# Mutating an antibody Fv against a DUF3489 domain

The target is a DUF3489 domain-containing protein from Sphingomonadales.

Target sequence: MSRTTRKAAEQANTSPEPTTKIGTVTALLQRKIGATLAEMMDATGWQPHSTRAVLTGLRKKGHVLEKSKRDDATCYRIVELA

Starting Fv, with VH and VL each numbered sequentially: VH: QVQLQESGPGLVAPSQSLSITCTVSGFSLKSSDMNWVRQPPGKGLEWLGMILSSEKLDYNSALKSRLSISKDNSKSQVFLKMNSLHTDDTARYYCARFSTFGLNYWGQGTTVTVSS VL: DIVLTQSPASLSASVGETVTITCRASGNILGLLAWYQQKQGKSPQLLVYYAKKLLDGVPSRFSGSGSGTQYSLKINSLQPDDFGSYYCQHAGKDFTFGGGTKLEIK

Predicted structure:
Amino acid sequence: MSRTTRKAAEQANTSPEPTTKIGTVTALLQRKIGATLAEMMDATGWQPHSTRAVLTGLRKKGHVLEKSKRDDATCYRIVELA
Amino acid sequence: QVQLQESGPGLVAPSQSLSITCTVSGFSLKSSDMNWVRQPPGKGLEWLGMILSSEKLDYNSALKSRLSISKDNSKSQVFLKMNSLHTDDTARYYCARFSTFGLNYWGQGTTVTVSS
Amino acid sequence: DIVLTQSPASLSASVGETVTITCRASGNILGLLAWYQQKQGKSPQLLVYYAKKLLDGVPSRFSGSGSGTQYSLKINSLQPDDFGSYYCQHAGKDFTFGGGTKLEIK
């Protein structure tokens, strides 16, 4: 598989709808209060597993995430942008 | 039942400091993000700052140099201090608890008048 | 910091009318906007979060809409209890309030 063919296929599969919701989640995570899983799910309509996968994807893009607690729930926060 | 109650000095002279205490019950202050908001008479709401459950602080950038927020978890109290008061600081001061949805628990507020 | 411009600053309406209040942001806030109601002499109460979601217990005649920089709160079939002031708030990187809209009975 050549690099050129793979890049073209990946670009062709990009959808604006997922990037808009990822933008919202990223904005929530950039607050000093961060966001819990429930807050991210409520903003997007995503299931828990899909929401956790987005957090993994943000980490893979080079964002640094920190965990804390709010009201006994894990709270995630971006402390360094990629 | 979640309750928040502000207690402040009422009348304060210009150039002095105000101190307001928010006493809470019905929830754990230790695990909560607490906010201060003020409202001058006949005017809109102004967010002042917050203290997170971790005790990290965030302040309104225009007022940051004059504000100090702290808490005492053992007394269920959050404190606001503002220095170098002007008459423009006359307002009703609220404490409020952030939840998943926003500022959905508010105290009744306490009025502080800055006047000589 | 984001600046929120509410309009109108005040409006008069009769019971049974439908009104719309607007909130314009100085930059894209990605739907991270809340609406509050404040009745005369009372503390603010949260109505809407994430621009469009009603807090439990808020009557369905309230609805929020908008995206990007343009947001609205619509109140259908006004009731006597709906008169007061309304505030939008950016609930993102900053927590700035709009200037407010006073809704008065005609």

The structures and binding effects described here are computed, so treat them as plausible estimates that no experiment has checked.

## 1. VH K56E

The K56E mutation in CDR-H2 is predicted to strengthen binding. VH Lys56 forms a salt bridge with target Glu66, but it also lies near the positive charge of target Arg77. Glutamate gives up the first interaction and pairs with Arg77 instead, while VH Leu52 and Leu57 gain contact with target Lys32. Turning a repulsion into an attraction probably explains the gain. This mutant becomes the incumbent, the best design so far.

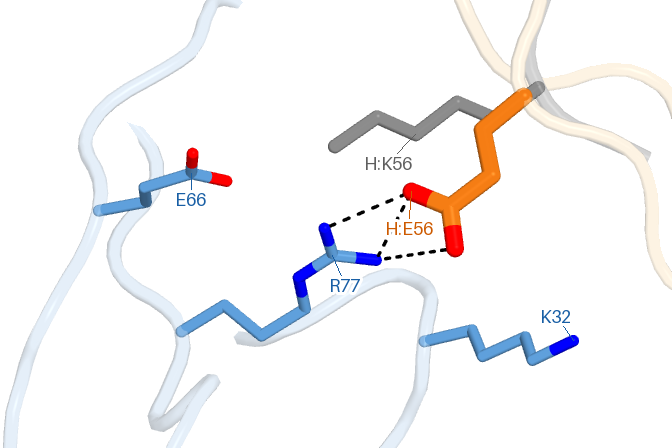
VH K56E, with the old side chain in gray, the new one in orange, and target Lys32, Glu66 and Arg77 in blue. These views use one predicted model apiece and draw its polar contacts as dashes; the text follows the consensus of the predictions, so the two can differ.

## 2. VH F98Y

With F98Y in CDR-H3, the Fv is predicted to bind far better. VH Phe98 rests against target Ile33 and Arg70. Tyrosine keeps those contacts and adds hydrogen bonds to target Arg31 and Glu39, so its hydroxyl appears to satisfy polar groups that phenylalanine cannot. The gain comes even though VL Tyr50 and Lys53 lose hydrogen bonds to the target backbone. Tyr98 joins Glu56 in the incumbent.

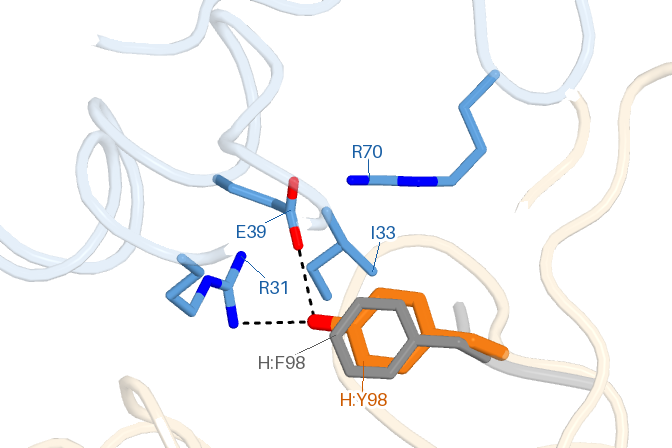
VH F98Y beside target Arg31, Ile33, Glu39 and Arg70.

## 3. VH Y98M

Y98M, at the same position, is predicted to weaken binding. Methionine still reaches target Ile33, but loses the hydrogen bonds to Arg31 and Glu39 and the contact with Arg70. The VL hydrogen bonds to the target backbone return without making up the difference. A flexible hydrophobic chain seems to do only part of tyrosine's job, and Tyr98 stays.

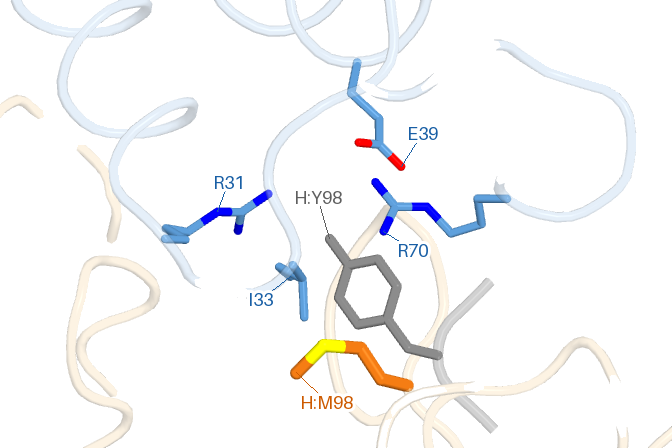
VH Y98M with target Arg31, Ile33, Glu39 and Arg70.

## 4. VL F95W

F95W in CDR-L3 leaves predicted binding about the same. Either ring lies against target Ile33. Elsewhere, VH Glu56 gains a salt bridge to target Lys32, while VH Leu57 and VL Ala91 lose backbone hydrogen bonds to the same target loop. The larger ring apparently fits without offering a net benefit, so the incumbent keeps Phe95.

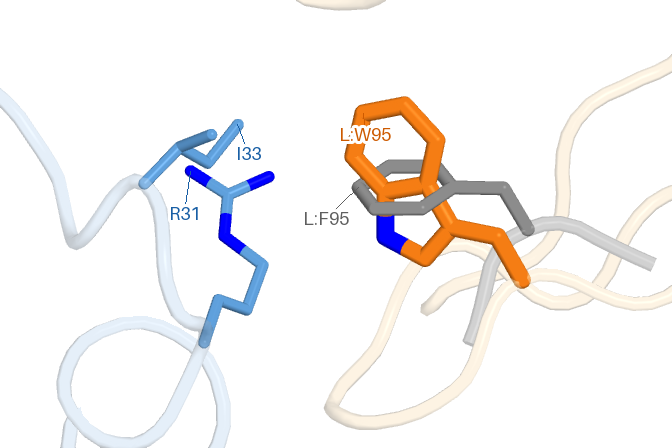
VL F95W near target Arg31 and Ile33.

## 5. VH D33E

The D33E mutant, altered in CDR-H1, is predicted to bind about as well as the incumbent. VH Asp33 forms a salt bridge with target Arg70, whereas the longer glutamate simply lies against that residue. This particular bridge may therefore contribute little, as is common when charged groups can also interact with water. Asp33 is retained.

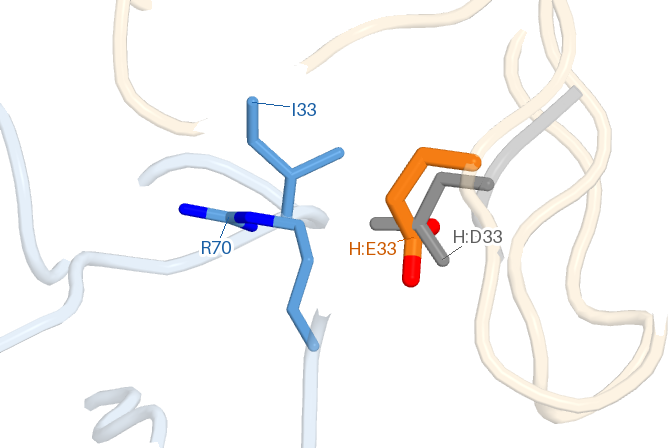
VH D33E alongside target Ile33 and Arg70.

## 6. VH Y98R

Y98R in CDR-H3 is predicted to weaken binding greatly. Arginine keeps contact with target Ile33, but tyrosine's hydrogen bonds disappear and a positive charge now sits close to target Arg31 and Arg70. Repulsion on top of the lost bonds would explain why the predicted penalty exceeds that of neutral methionine. The incumbent is unchanged.

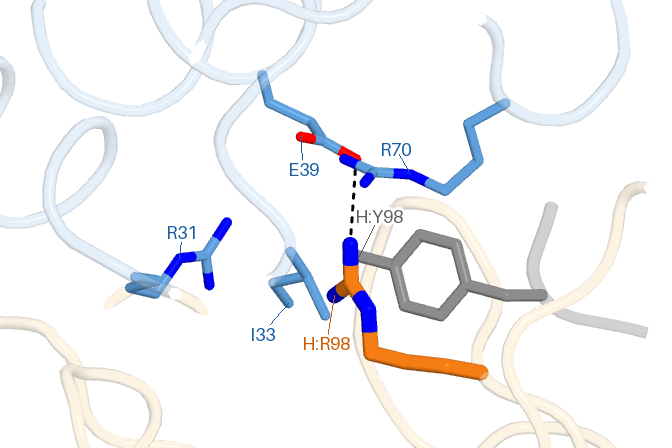
VH Y98R among target Arg31, Ile33, Glu39 and Arg70.

## 7. VH S53P, L57T and F101K

This mutant combines S53P and L57T in CDR-H2 with F101K in CDR-H3, and is predicted to bind better. Residue 53 only grazes the target, at Lys69 as serine and at Lys69 and Arg70 as proline. Thr57 lacks the backbone hydrogen bond that Leu57 makes to target Lys32. Phe101 lies against the target helix at Ala38, Glu39 and Asp42, while Lys101 merely brushes Asp42.

The new contacts arise elsewhere. VH Ser32 hydrogen-bonds to target Asp71, VH Glu56 pairs with Lys32, and VL Tyr50 regains its bond to the Glu39 backbone. Meanwhile, VH Tyr98 loses its bond to Glu39 and its contact with Arg70. The interface seems to settle differently, but this mutant alone cannot tell us which mutation is responsible. All three are carried forward.

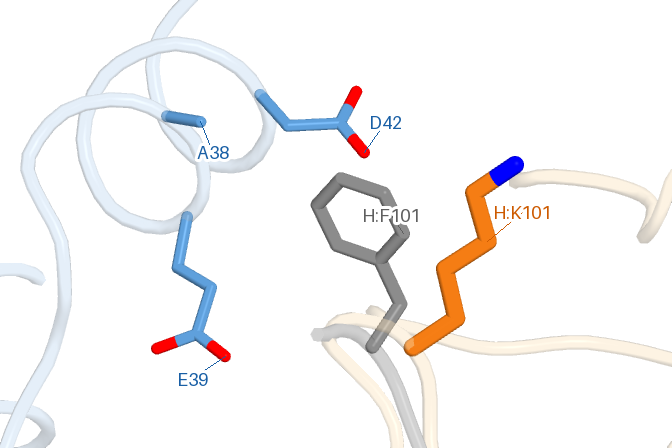
VH F101K beside target Ala38, Glu39 and Asp42.

## 8. VH P53S

Reverting position 53 alone, with P53S, is predicted to weaken binding. Serine makes a hydrogen bond to the backbone of target Lys69, where proline has only a glancing contact, yet VH Ser32 loses its bond to target Asp71. This isolates a benefit of proline in the present background. Its restricted backbone may hold CDR-H2 in a shape that suits the neighboring contacts. Pro53 stays.

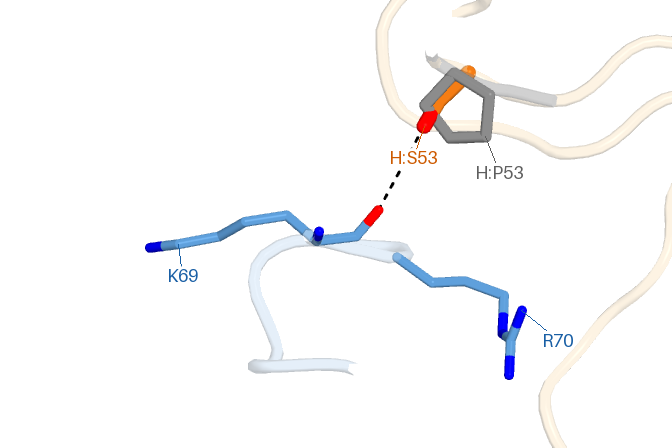
VH P53S next to target Lys69 and Arg70.

## 9. VH M34V

Predicted binding is essentially unchanged by M34V in CDR-H1. Neither methionine nor valine consistently touches the target, and only a few nonpolar contacts shift elsewhere. The smaller side chain appears to be tolerated without offering anything, so the incumbent retains Met34.

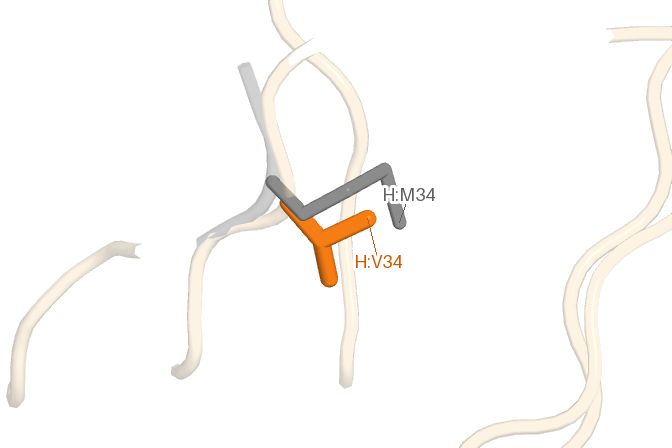
VH M34V, shown with the old binder laid onto the new pose and no target residue close enough to draw.

## 10. VH S31M

S31M, also in CDR-H1, makes no appreciable difference to predicted binding. VH residue 31 hydrogen-bonds to target Asp71 from backbone to backbone, and that bond survives the mutation. Methionine adds a contact with target Lys69, perhaps too peripheral to matter. Ser31 remains.

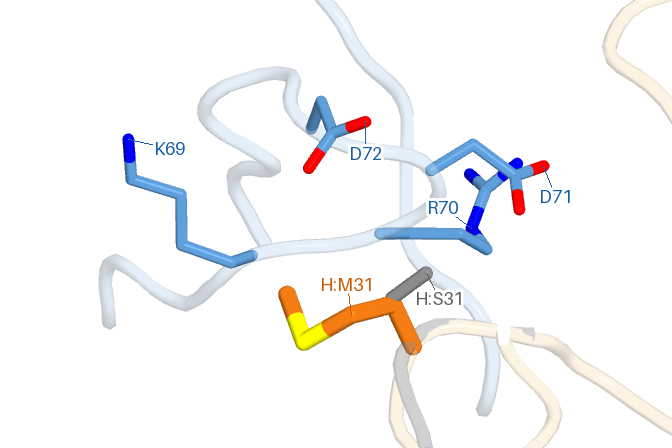
VH S31M with target Lys69, Arg70, Asp71 and Asp72.

## 11. VL K53F

The K53F mutant, changed in CDR-L2, is predicted to bind worse. VL Lys53 lies along target Asp42, forming a salt bridge with its side chain and a hydrogen bond with its backbone. Phenylalanine can make neither and hardly reaches the residue. VL Tyr49 and Tyr50 also lose their hydrogen bonds to this acidic helix, suggesting that lysine helps secure a wider polar network. The incumbent keeps Lys53.

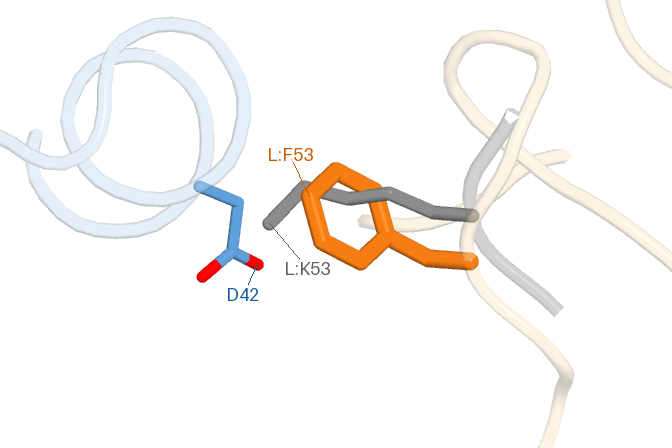
VL K53F facing target Asp42.

## 12. VL Y50P

Y50P in CDR-L2 is predicted to weaken binding. Proline preserves tyrosine's contacts with target Asp42 and Ala43, but loses the hydrogen bond to the Glu39 backbone. VL Tyr49 also lets go of Asp42, and VH Thr100 of Glu39. A poorer hold on this helix is the likely cause, although proline could also strain the binder's loop. Tyr50 is retained.

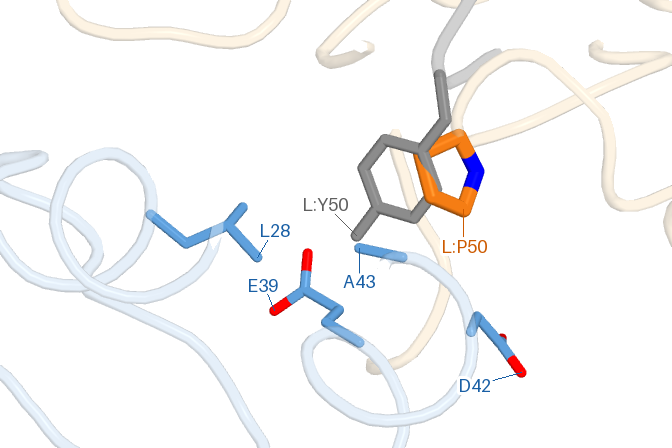
VL Y50P near target Leu28, Glu39, Asp42 and Ala43.

## 13. VH L52Q with VL L32I and Y50F

Together, VH L52Q in CDR-H2, VL L32I in CDR-L1 and VL Y50F in CDR-L2 are predicted to weaken binding. VH Gln52 still meets target Ile33, but brings a polar amide to a hydrophobic partner. VL Ile32 keeps contact with target Leu28 while trading Ala27 for Thr24.

VL Phe50 lies against target Leu28, Glu39, Asp42 and Ala43, but has no hydroxyl to bond with the Glu39 backbone. VL Tyr49 and Lys53 lose their hydrogen bonds to Asp42 as well. The pattern resembles Y50P, though the loss cannot be assigned to any single mutation. None is kept.

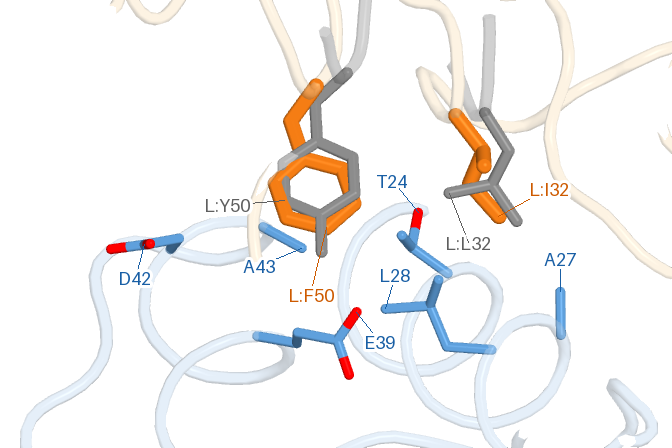
VL Y50F and L32I with target Thr24, Ala27, Leu28, Glu39, Asp42 and Ala43.

## 14. VH Y98K

With Y98K in CDR-H3, the Fv is predicted to bind far worse. Lysine keeps contact with target Ile33 and even forms a salt bridge with Glu39. However, it gives up tyrosine's hydrogen bond to Arg31 and places a positive charge near Arg31 and Arg70. Several VL polar contacts with the acidic helix also vanish. As with arginine, the positive surroundings seem to dominate, and Tyr98 stays.

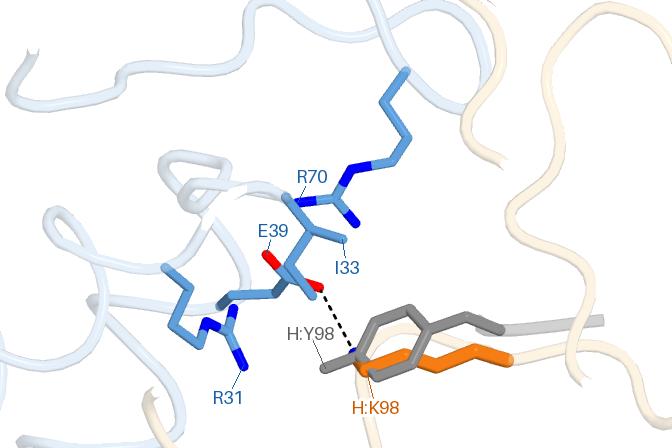
VH Y98K amid target Arg31, Ile33, Glu39 and Arg70.

## 15. VH S31A

S31A in CDR-H1 has little or no effect on predicted binding. Alanine preserves the backbone hydrogen bond to target Asp71. Serine, methionine and alanine all fare alike, which fits a position that works mainly through its backbone. The incumbent stands.

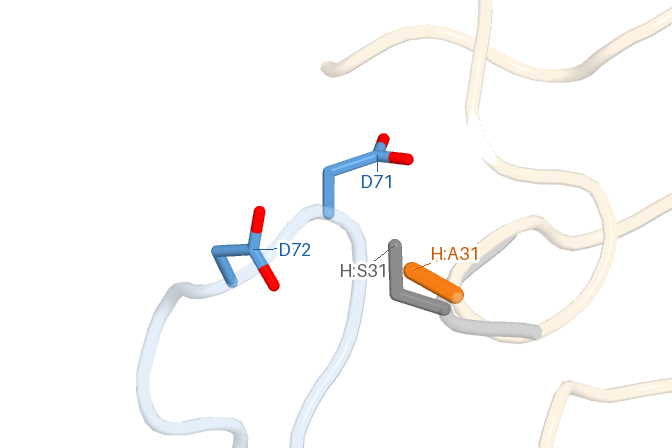
VH S31A beside target Asp71 and Asp72.

## The best design and what the target wants

The best design is mutant 7, carrying VH S53P, K56E, L57T, F98Y and F101K. It is predicted to bind far better than the starting Fv, and its interface is modelled with confidence.

Final sequence: VH: QVQLQESGPGLVAPSQSLSITCTVSGFSLKSSDMNWVRQPPGKGLEWLGMILPSEETDYNSALKSRLSISKDNSKSQVFLKMNSLHTDDTARYYCARYSTKGLNYWGQGTTVTVSS VL: DIVLTQSPASLSASVGETVTITCRASGNILGLLAWYQQKQGKSPQLLVYYAKKLLDGVPSRFSGSGSGTQYSLKINSLQPDDFGSYYCQHAGKDFTFGGGTKLEIK

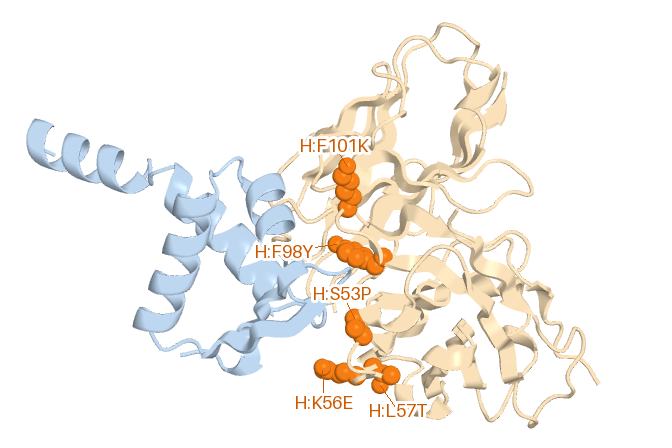
The whole final complex, with the target in pale blue, the binder in pale orange and side chains that differ from the start as orange spheres.

The predictions favor tyrosine at VH 98 above all, with its ring against target Ile33 and its hydroxyl available to Arg31. VH Met50 and Leu52 give Ile33 further hydrophobic cover, although neither is tested alone. They also favor glutamate at VH 56, facing target Lys32 and Arg77, and proline over serine at VH 53, probably for loop shape.

On the target's acidic helix, the predictions favor polar partners: lysine at VL 53 for Asp42 and tyrosine at VL 50 for the Glu39 backbone, supported by framework VL Tyr49. Target Asp71 is held by VH Arg97, Ser32 and the backbone of residue 31. The substitutions tried at VH 31, 33 and 34 and VL 95 make little predicted difference.

The changes to avoid, by these predictions, are a positive charge at VH 98 or 56, methionine in place of VH Tyr98, and substitutions that strip the polar groups from VL 50 or 53.